Interviewer: What surface does this antibody Fv cover?

Designer: A helix and its neighbouring loops on a peptidoglycan binding-like domain-containing protein from an unclassified Streptomyces.

Interviewer: The target sequence is: MSSAAGPVSGARVLSTGSHGGQVKDLQRRLTQINLYTGPTDGRYSTDVADAVHRYQAARGIDEDAGVYGPETRAALESETRRG

The starting heavy and light chains are: VH: QVQLQQWGAGLLKPSETLSLTCAVYGGSLSGHGWSWIRQPPGKGLEWIGEIYSSGRANYNPSLKSRVTMSVDTSKNQFSLKVSSVTAADTAVYFCARLMGRRIKGLVWGKGTTVTVSS VL: QSVLTQPPSASGTPGQRVSISCSGSSSNVGFTGVWWYQQLPGTAPKLLIFLNNQRPSGVPDRFSGSKSGTSASLAISGLRSEDEADYYCAAWDISTGAYVFGTGTKVTVL

This is the structural model for those sequences.
Amino acid sequence: MSSAAGPVSGARVLSTGSHGGQVKDLQRRLTQINLYTGPTDGRYSTDVADAVHRYQAARGIDEDAGVYGPETRAALESETRRG
Amino acid sequence: QVQLQQWGAGLLKPSETLSLTCAVYGGSLSGHGWSWIRQPPGKGLEWIGEIYSSGRANYNPSLKSRVTMSVDTSKNQFSLKVSSVTAADTAVYFCARLMGRRIKGLVWGKGTTVTVSS
Amino acid sequence: QSVLTQPPSASGTPGQRVSISCSGSSSNVGFTGVWWYQQLPGTAPKLLIFLNNQRPSGVPDRFSGSKSGTSASLAISGLRSEDEADYYCAAWDISTGAYVFGTGTKVTVL
């Protein structure tokens, strides 16, 4: 019984209103680089969106402002550690 | 390929409000930051601020109290206002897209000379 | 407000190598990518280097960039008369959210 595994599920686009463990991971990573000072509560607030937006600006990332998409995730994960 | 066209009044008196507009062709305002930069005669470049299609703007802290940027998404344009101008605001003003990993979308307008008379 | 420091001038003869330094801080050059621009008299700046060492299509490979710590460098090898221009580095500063330009370097070809 071998079937090809589908795409890795779990990494998704996060934005204002998103919740859960991926948001907690994002908050911890943004804290590591001094762009987020709020709680690591797993809630994608406007403060998280602002921090993501500033990260995108700092790295020249061409994705929707304040939206944690695949290019933003790849860049942030390459320079931060899972908390 | 993205192109920028900019315009506005080039001669102002002290205390007037500077108003410049930049139109974006060959691309959308959405998903990018759009900047204004100025250069006084014989001097270096100074970033004024950036704006997104949502209306969210970031300004140079030294200019923040006098600067307002806006977008008109229906016209695919963004604009700059600088209030209470003085001779120190005399400069060439550029609009630009400074951000992104895809360099063909990184573009500068040709500049608008603004002179504030005495 | 932070500024990025560049030498005010640099010069060389045709064929020589010229280097321009760009000194910043941990919140800008030490954290973000560095852009380099060439500005010919009377024109808008032209992008030469993005993200420290990436060269746009159409920019000759005799232009190169590097970064170490809080400093960056632009090198022009095989200097030509058409390279006579002002050169600016730039980076985002994450403490202010501002895009910060260098003080500029006038390159003269002797």
């Amino acid at each position: 019984m071998s079937s090809a595994a589908g795409p890795v599920s779990g990494a998704r686009v996060l934005s204002t209103g998103s919740h859960g463990g991926q948001v907690k991971d994002l908050q911890r990573r943004l804290t590591q680089i001094n762009l987020y000072t709020g709680p690591t509560d797993g809630r994608y607030s406007t403060d998280v969106a602002d921090a993501v937006h500033r990260y995108q600006a700092a790295r020249g990332i061409d994705e929707d402002a304040g939206v944690y998409g695949p290019e933003t995730r790849a860049a942030l994960e390459s320079e931060t550690r899972r908390g | 390929q993205v192109q920028l066209q900019q315009w506005g009044a080039g001669l102002l008196k002290p205390s007037e409000t500077l108003s410049l507009t930049c139109a974006v062709y060959g691309g959308s305002l959405s998903g990018h930051g759009w900047s204004w930069i100025r250069q006084p005669p014989g001097k270096g470049l100074e970033w004024i601020g950036e704006i997104y299609s949502s209306g969210r703007a970031n300004y140079n802290p030294s200019l923040k109290s006098r600067v307002t940027m806006s977008v008109d998404t229906s016209k695919n344009q963004f604009s700059l206002k600088v209030s209470s101008v003085t001779a120190a605001d005399t400069a060439v003003y550029f609009c630009a897209r400074l951000m992104g990993r895809r360099i063909k979308g990184l573009v500068w307008g040709k500049g608008t000379t603004v002179t504030v008379s005495s | 407000q932070s500024v990025l420091t560049q030498p005010p001038s640099a010069s060389g003869t045709p064929g020589q190598r010229v280097s321009i330094s760009c000194s910043g801080s941990s919140s800008n050059v030490g954290f973000t990518g560095v852009w380099w621009y060439q500005q010919l008299p009377g024109t808008a700046p032209k992008l030469l280097i993005f993200l420290n060492n990436q060269r746009p299509s159409g920019v000759p490979d005799r232009f190169s960039g590097s970064k170490s710590g809080t400093s960056a460098s632009l090198a022009i090898s095989g200097l030509r008369s058409e390279d006579e221009a002002d050169y600016y580095c730039a980076a985002w500063d994450i403490s202010t959210g501002a895009y910060v330009f260098g003080t500029g370097t006038k390159v003269t070809v002797l």

How should we read the comparisons?

Designer: Structures and outcomes are computed rather than measured, with each binding change reflecting how a prediction model rates the interface. Each variant is compared with the template, the best design so far. Numbering is sequential along each chain. Binder residues are marked heavy or light, and the rest are the target's.

Interviewer: What happens with heavy R56→G + heavy R101→N + light T32→L?

Designer: Heavy R56 forms a salt bridge with D50, heavy R101 lies against G60 and I61, and light T32 against A58. The variant scores far below the template and cannot be placed reliably. Losing the arginine contacts may matter, but no substitution is isolated.

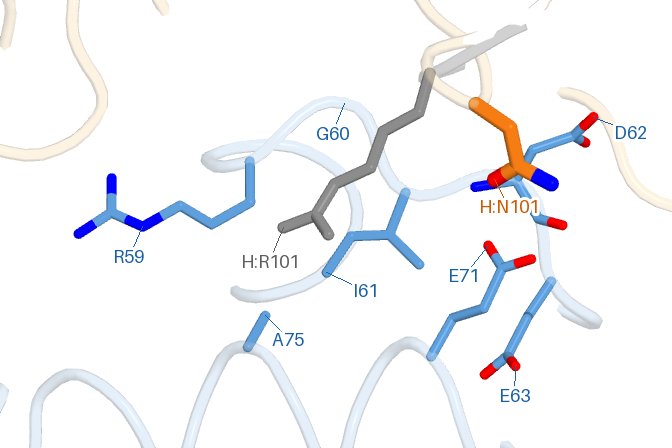
Heavy R101→N is overlaid on the template's pose near G60, I61 and D62, with the old side chain gray, the new one orange and target residues blue. In every panel, a dashed line is a polar contact in that particular model; some don't hold up in repeat predictions, and the text doesn't count them.

Interviewer: And light T32→K + light W92→V + light G97→D?

Designer: Light T32 meets A58, light W92 rests on A57, and light G97 grazes R54. Binding is predicted to weaken greatly, leaving the pose uncertain. These small alanines may be poorly served by less aromatic surface and more charge.

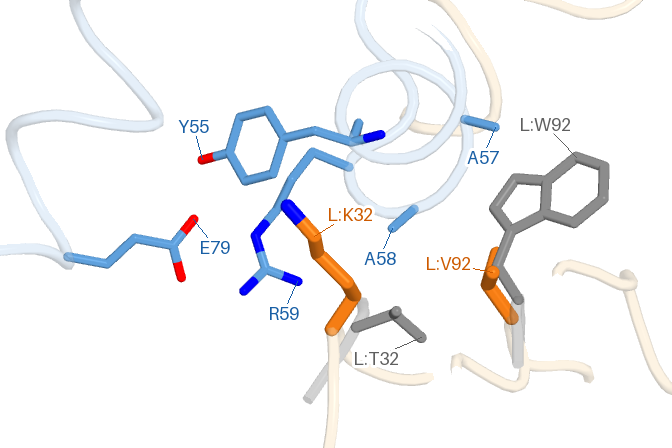
Light T32→K + light W92→V are overlaid on the template's pose near A57 and A58.

Interviewer: What about heavy E50→L + heavy G100→L?

Designer: Heavy E50 just reaches H53, while heavy G100 skims the loop from G60 to D62. This pair scores far below the template, without a dependable pose. Leucine may crowd the loop or restrict a turn that glycine allows.

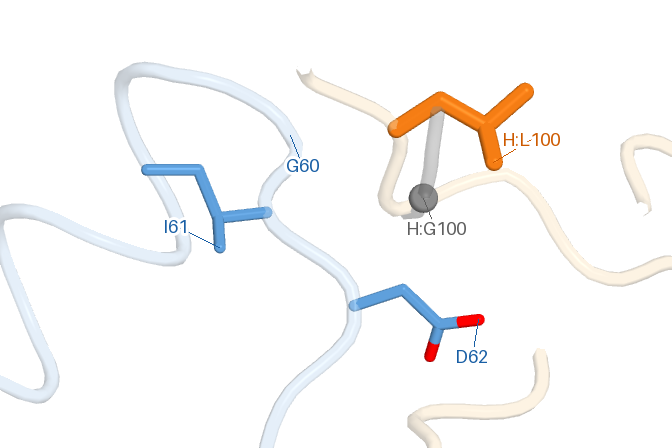
Heavy G100→L is shown with G60, I61 and D62.

Interviewer: What does light L51→N do alone?

Designer: Light L51 only brushes R59. The substitution is predicted to weaken binding sharply, and the placement becomes unclear. So slight a contact doesn't explain so large a loss.

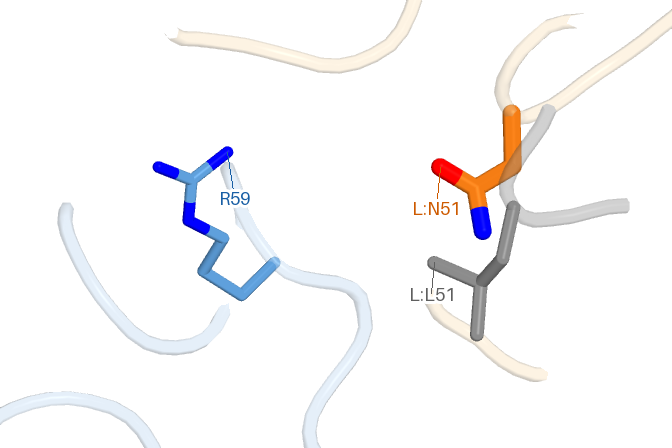
Light L51→N appears beside R59.

Interviewer: And light G33→K?

Designer: Light G33 is in marginal contact with A58. The variant scores about level with the template, which stays. The lysine makes a backbone hydrogen bond with A58 and leans on R59, but light F31 loses its packing there, so the changes may cancel.

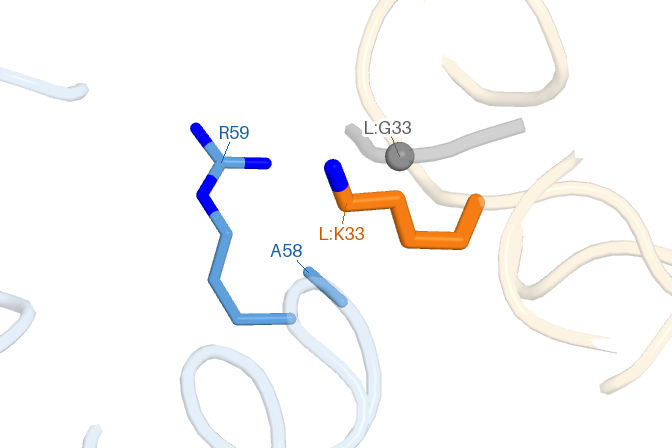
Light G33→K is drawn with A58 and R59.

Interviewer: How about heavy G100→L + heavy R101→L + light T32→V?

Designer: Heavy G100 skims the target loop, heavy R101 bonds backbone to backbone with G60, and light T32 touches A58. Predicted binding weakens greatly, and no trustworthy pose emerges. Added hydrophobic groups may suit this exposed backbone poorly.

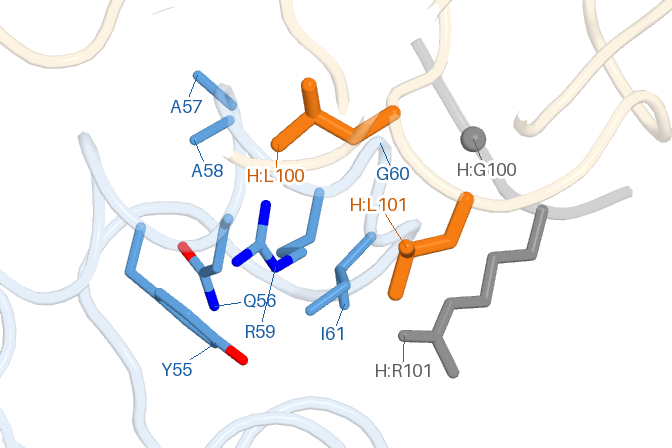
Heavy G100→L + heavy R101→L are overlaid on the template's pose near R59, G60 and I61.

Interviewer: What comes of heavy L98→R + light T32→S?

Designer: Heavy L98 has no consistent target contact, and light T32 sits against A58. The variant scores above the template and replaces it. The serine keeps A58, while the arginine finds no steady partner. As the pose shifts, heavy R101 gains a backbone hydrogen bond to D62, heavy K104 meets G60 and light F31 meets Y55, though heavy M99 leaves A57. The benefit may come from this repositioning, through either substitution or both.

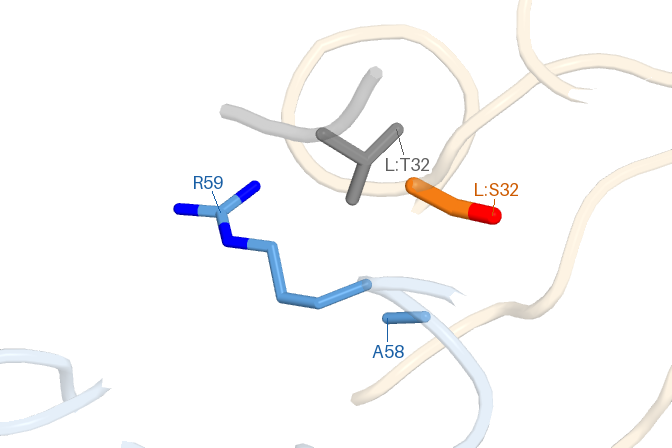
Light T32→S is shown beside A58 and R59.

Interviewer: And heavy Y52→F + heavy R56→N?

Designer: Both original residues hydrogen-bond to H53 and lie against it. Heavy Y52 also touches A65, and heavy R56 pairs with D50. The variant scores below the template. In a shifted pose, phenylalanine contacts D50 and H53, asparagine hydrogen-bonds to D50, and light F31 leaves I33. Giving up the salt bridge and the bonds to H53 is a plausible cost.

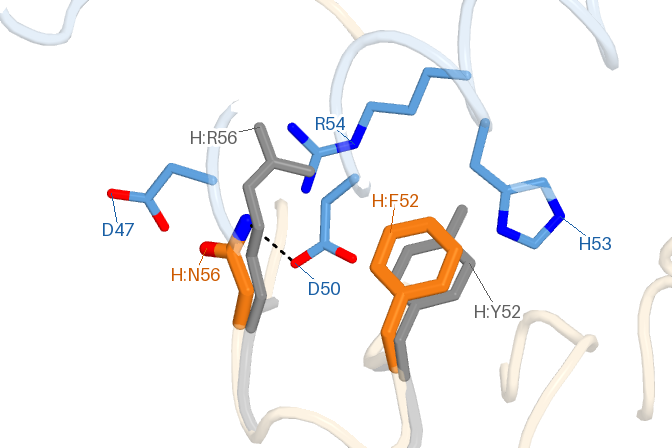
Heavy Y52→F + heavy R56→N appear near D50 and H53, with the template overlaid on the new pose.

Interviewer: What about light W92→Y?

Designer: Light W92 covers A57 and A58. Tyrosine is predicted to strengthen binding greatly, giving a new template. It keeps both alanines and adds R54. The pose moves, trading several contacts from the previous shift for hydrogen bonds from heavy H32 to D62 and heavy E50 to H53. The smaller ring probably seats better against the helix.

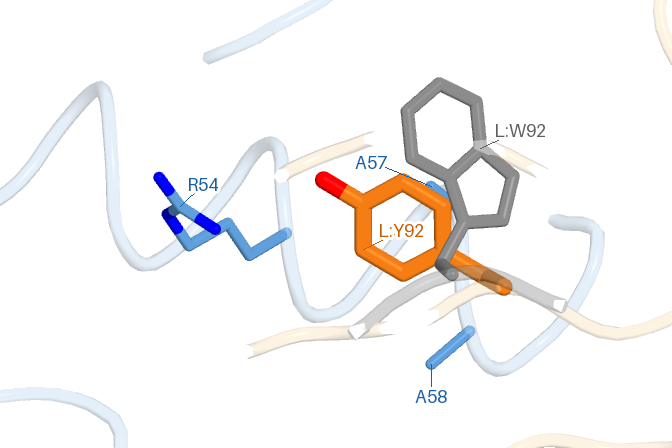
Light W92→Y is drawn with R54, A57 and A58.

Interviewer: How does heavy R102→Y + light Y92→M fare?

Designer: Heavy R102 now forms a salt bridge with E71, and light Y92 spans R54, A57 and A58. The pair scores far below the template. Heavy Y102 finds no lasting contact, methionine keeps only A58, and the shifted pose loses those hydrogen bonds from heavy H32 and heavy E50. Losing either the charge or the ring could be responsible.

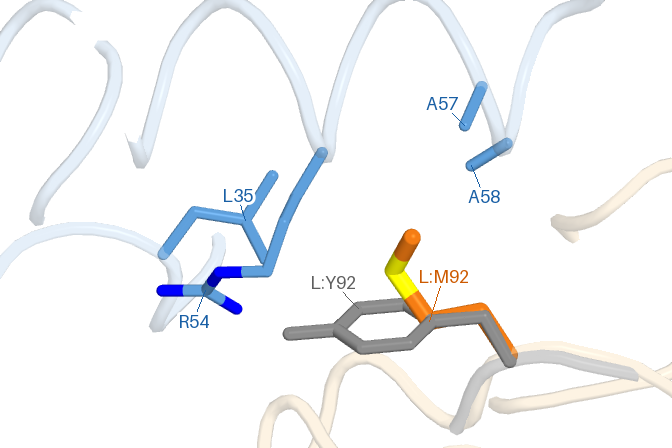
Light Y92→M appears near R54, A57 and A58, with the template overlaid on the new pose.

Interviewer: And light F31→E + light S32→E + light S95→W?

Designer: Light F31 nestles against I33, L35 and A58, light S32 hydrogen-bonds to the backbone of A58, and light S95 has no regular partner. Binding is predicted to weaken severely, with the arrangement unresolved. Glutamates are probably costly to bury against this hydrophobic patch.

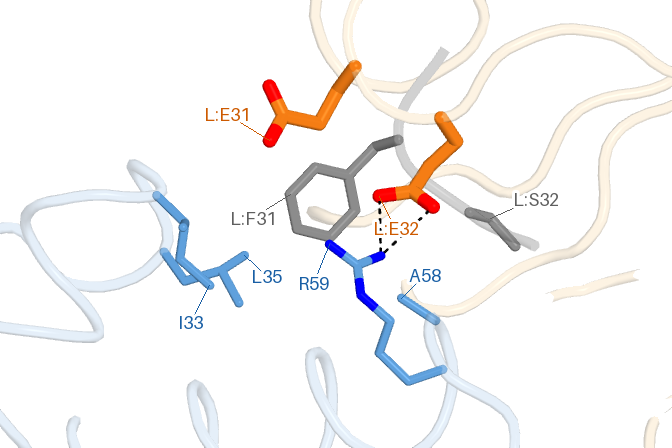
Light F31→E + light S32→E are shown with I33, L35, A58 and R59.

Interviewer: What about light S32→I by itself?

Designer: Light S32 both touches A58 and bonds to its backbone. Isoleucine scores far below the template and yields no reliable placement. Its side chain is bulkier and cannot hydrogen-bond, suggesting that this site prefers something small and polar. That fits the losses in variants carrying leucine, lysine, valine or glutamate here.

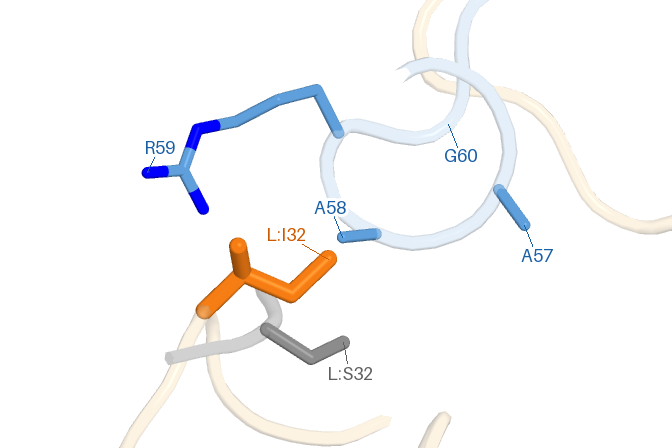
Light S32→I is drawn beside A57 through G60.

Interviewer: What happens with heavy E50→T + heavy N58→Y + light Y99→F?

Designer: Heavy E50 and heavy N58 hydrogen-bond to H53, and light Y99 to the backbone of A57. The combination is predicted to strengthen binding and becomes the template. Those bonds go, and threonine has no steady contact, but heavy Y58 covers H53 and A65 while light F99 stays on A57. At D62, heavy R98 gains a salt bridge and heavy R102 packs as heavy H32 lets go. Heavy R56 stops packing against H53. The added aromatic contact and charge pairing may outweigh the losses, though credit can't be divided.

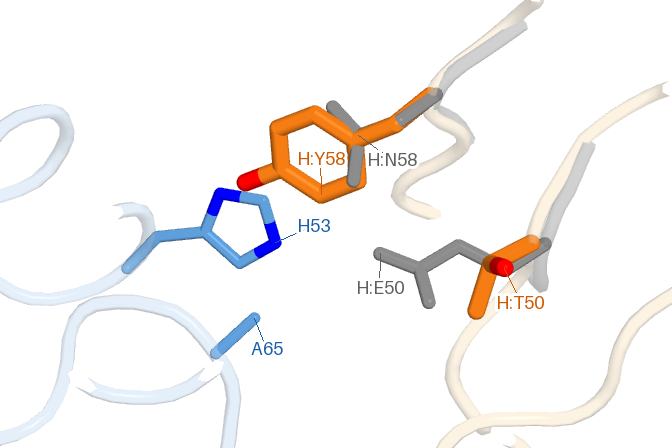
Heavy E50→T + heavy N58→Y appear with H53 and A65.

Interviewer: And heavy R101→S + light G33→L?

Designer: Heavy R101 bonds to the backbones of R59 and G60 and lies along G60 and I61. Light G33 shares a backbone hydrogen bond with A58. This variant scores below the template. Serine merely grazes D62, while leucine keeps the A58 bond and meets R59. Light L51 and heavy R102 lose packing, though heavy H32 regains its D62 bond. Since lysine is tolerated at light 33, the missing arginine seems the likelier cause.

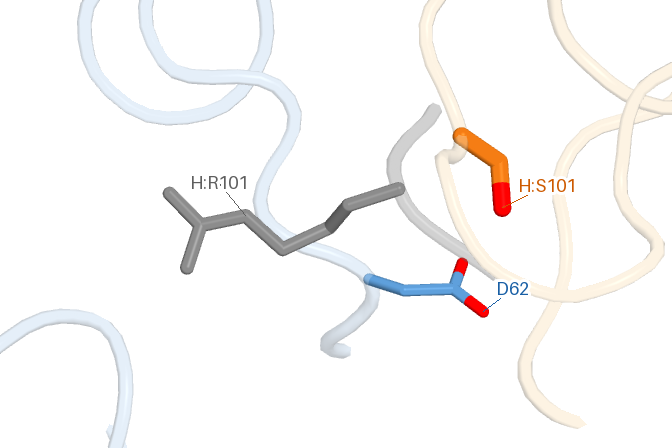
Heavy R101→S is shown near D62, with the template overlaid on the new pose.

Interviewer: How about heavy G31→F + heavy Y58→I?

Designer: Heavy G31 brushes D62, E63 and D64, and heavy Y58 rests on H53 and A65. Predicted binding weakens greatly. Phenylalanine makes only glancing contact, isoleucine keeps just H53, light Y92 loses R54, and light F99 loses A57. Either substitution may unsettle the fit along the helix.

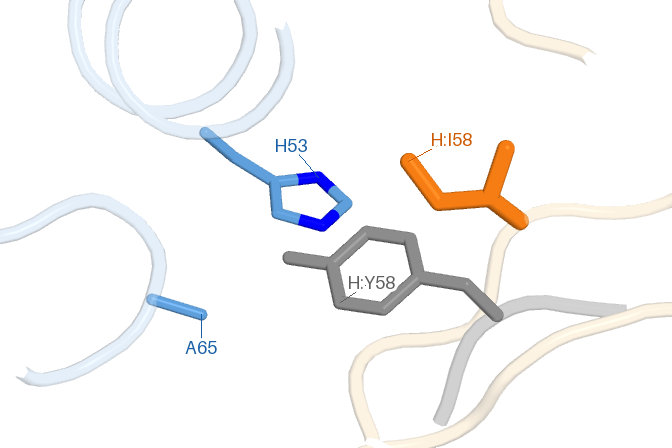
Heavy Y58→I is drawn with H53 and A65.

Interviewer: Which design comes out best overall?

Designer: The one carrying heavy E50→T + heavy N58→Y + heavy L98→R + light T32→S + light W92→Y + light Y99→F. It scores far above the start, with a confidently predicted interface.

Its sequences are: VH: QVQLQQWGAGLLKPSETLSLTCAVYGGSLSGHGWSWIRQPPGKGLEWIGTIYSSGRAYYNPSLKSRVTMSVDTSKNQFSLKVSSVTAADTAVYFCARRMGRRIKGLVWGKGTTVTVSS VL: QSVLTQPPSASGTPGQRVSISCSGSSSNVGFSGVWWYQQLPGTAPKLLIFLNNQRPSGVPDRFSGSKSGTSASLAISGLRSEDEADYYCAAYDISTGAFVFGTGTKVTVL

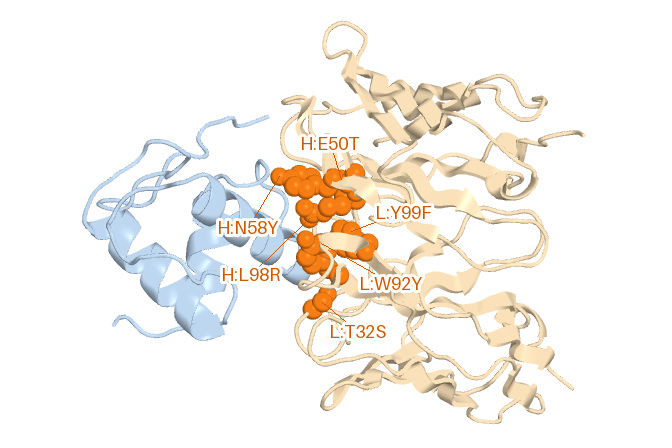
The whole final complex shows the target in pale blue and the binder in pale orange, with side chains that differ from the start as orange spheres.

Interviewer: So what does this target want from a binder?

Designer: The predictions favor aromatic rings along the helix: heavy Y52 and heavy Y58 at H53 and nearby A65, light Y92 across R54, A57 and A58, and light F99 on A57. Of the retained substitutions, only light W92→Y shows its benefit alone. They also favor hydrophobic cover from light F31 on I33 and L35, light I94 on L35 and light L51 on R59, with small, polar light S32 bonding to A58. At the loop they favor arginines, with heavy R98 pairing with D62 and heavy R101 following the backbone from R59 to I61.

They argue against bulk at light 32 and asparagine at light 51. Less certainly, because the substitutions come in groups, they disfavor acids beside the hydrophobic patch, leucine at heavy 100, a shorter side chain at heavy 101, and losing the rings at heavy 58 or light 92.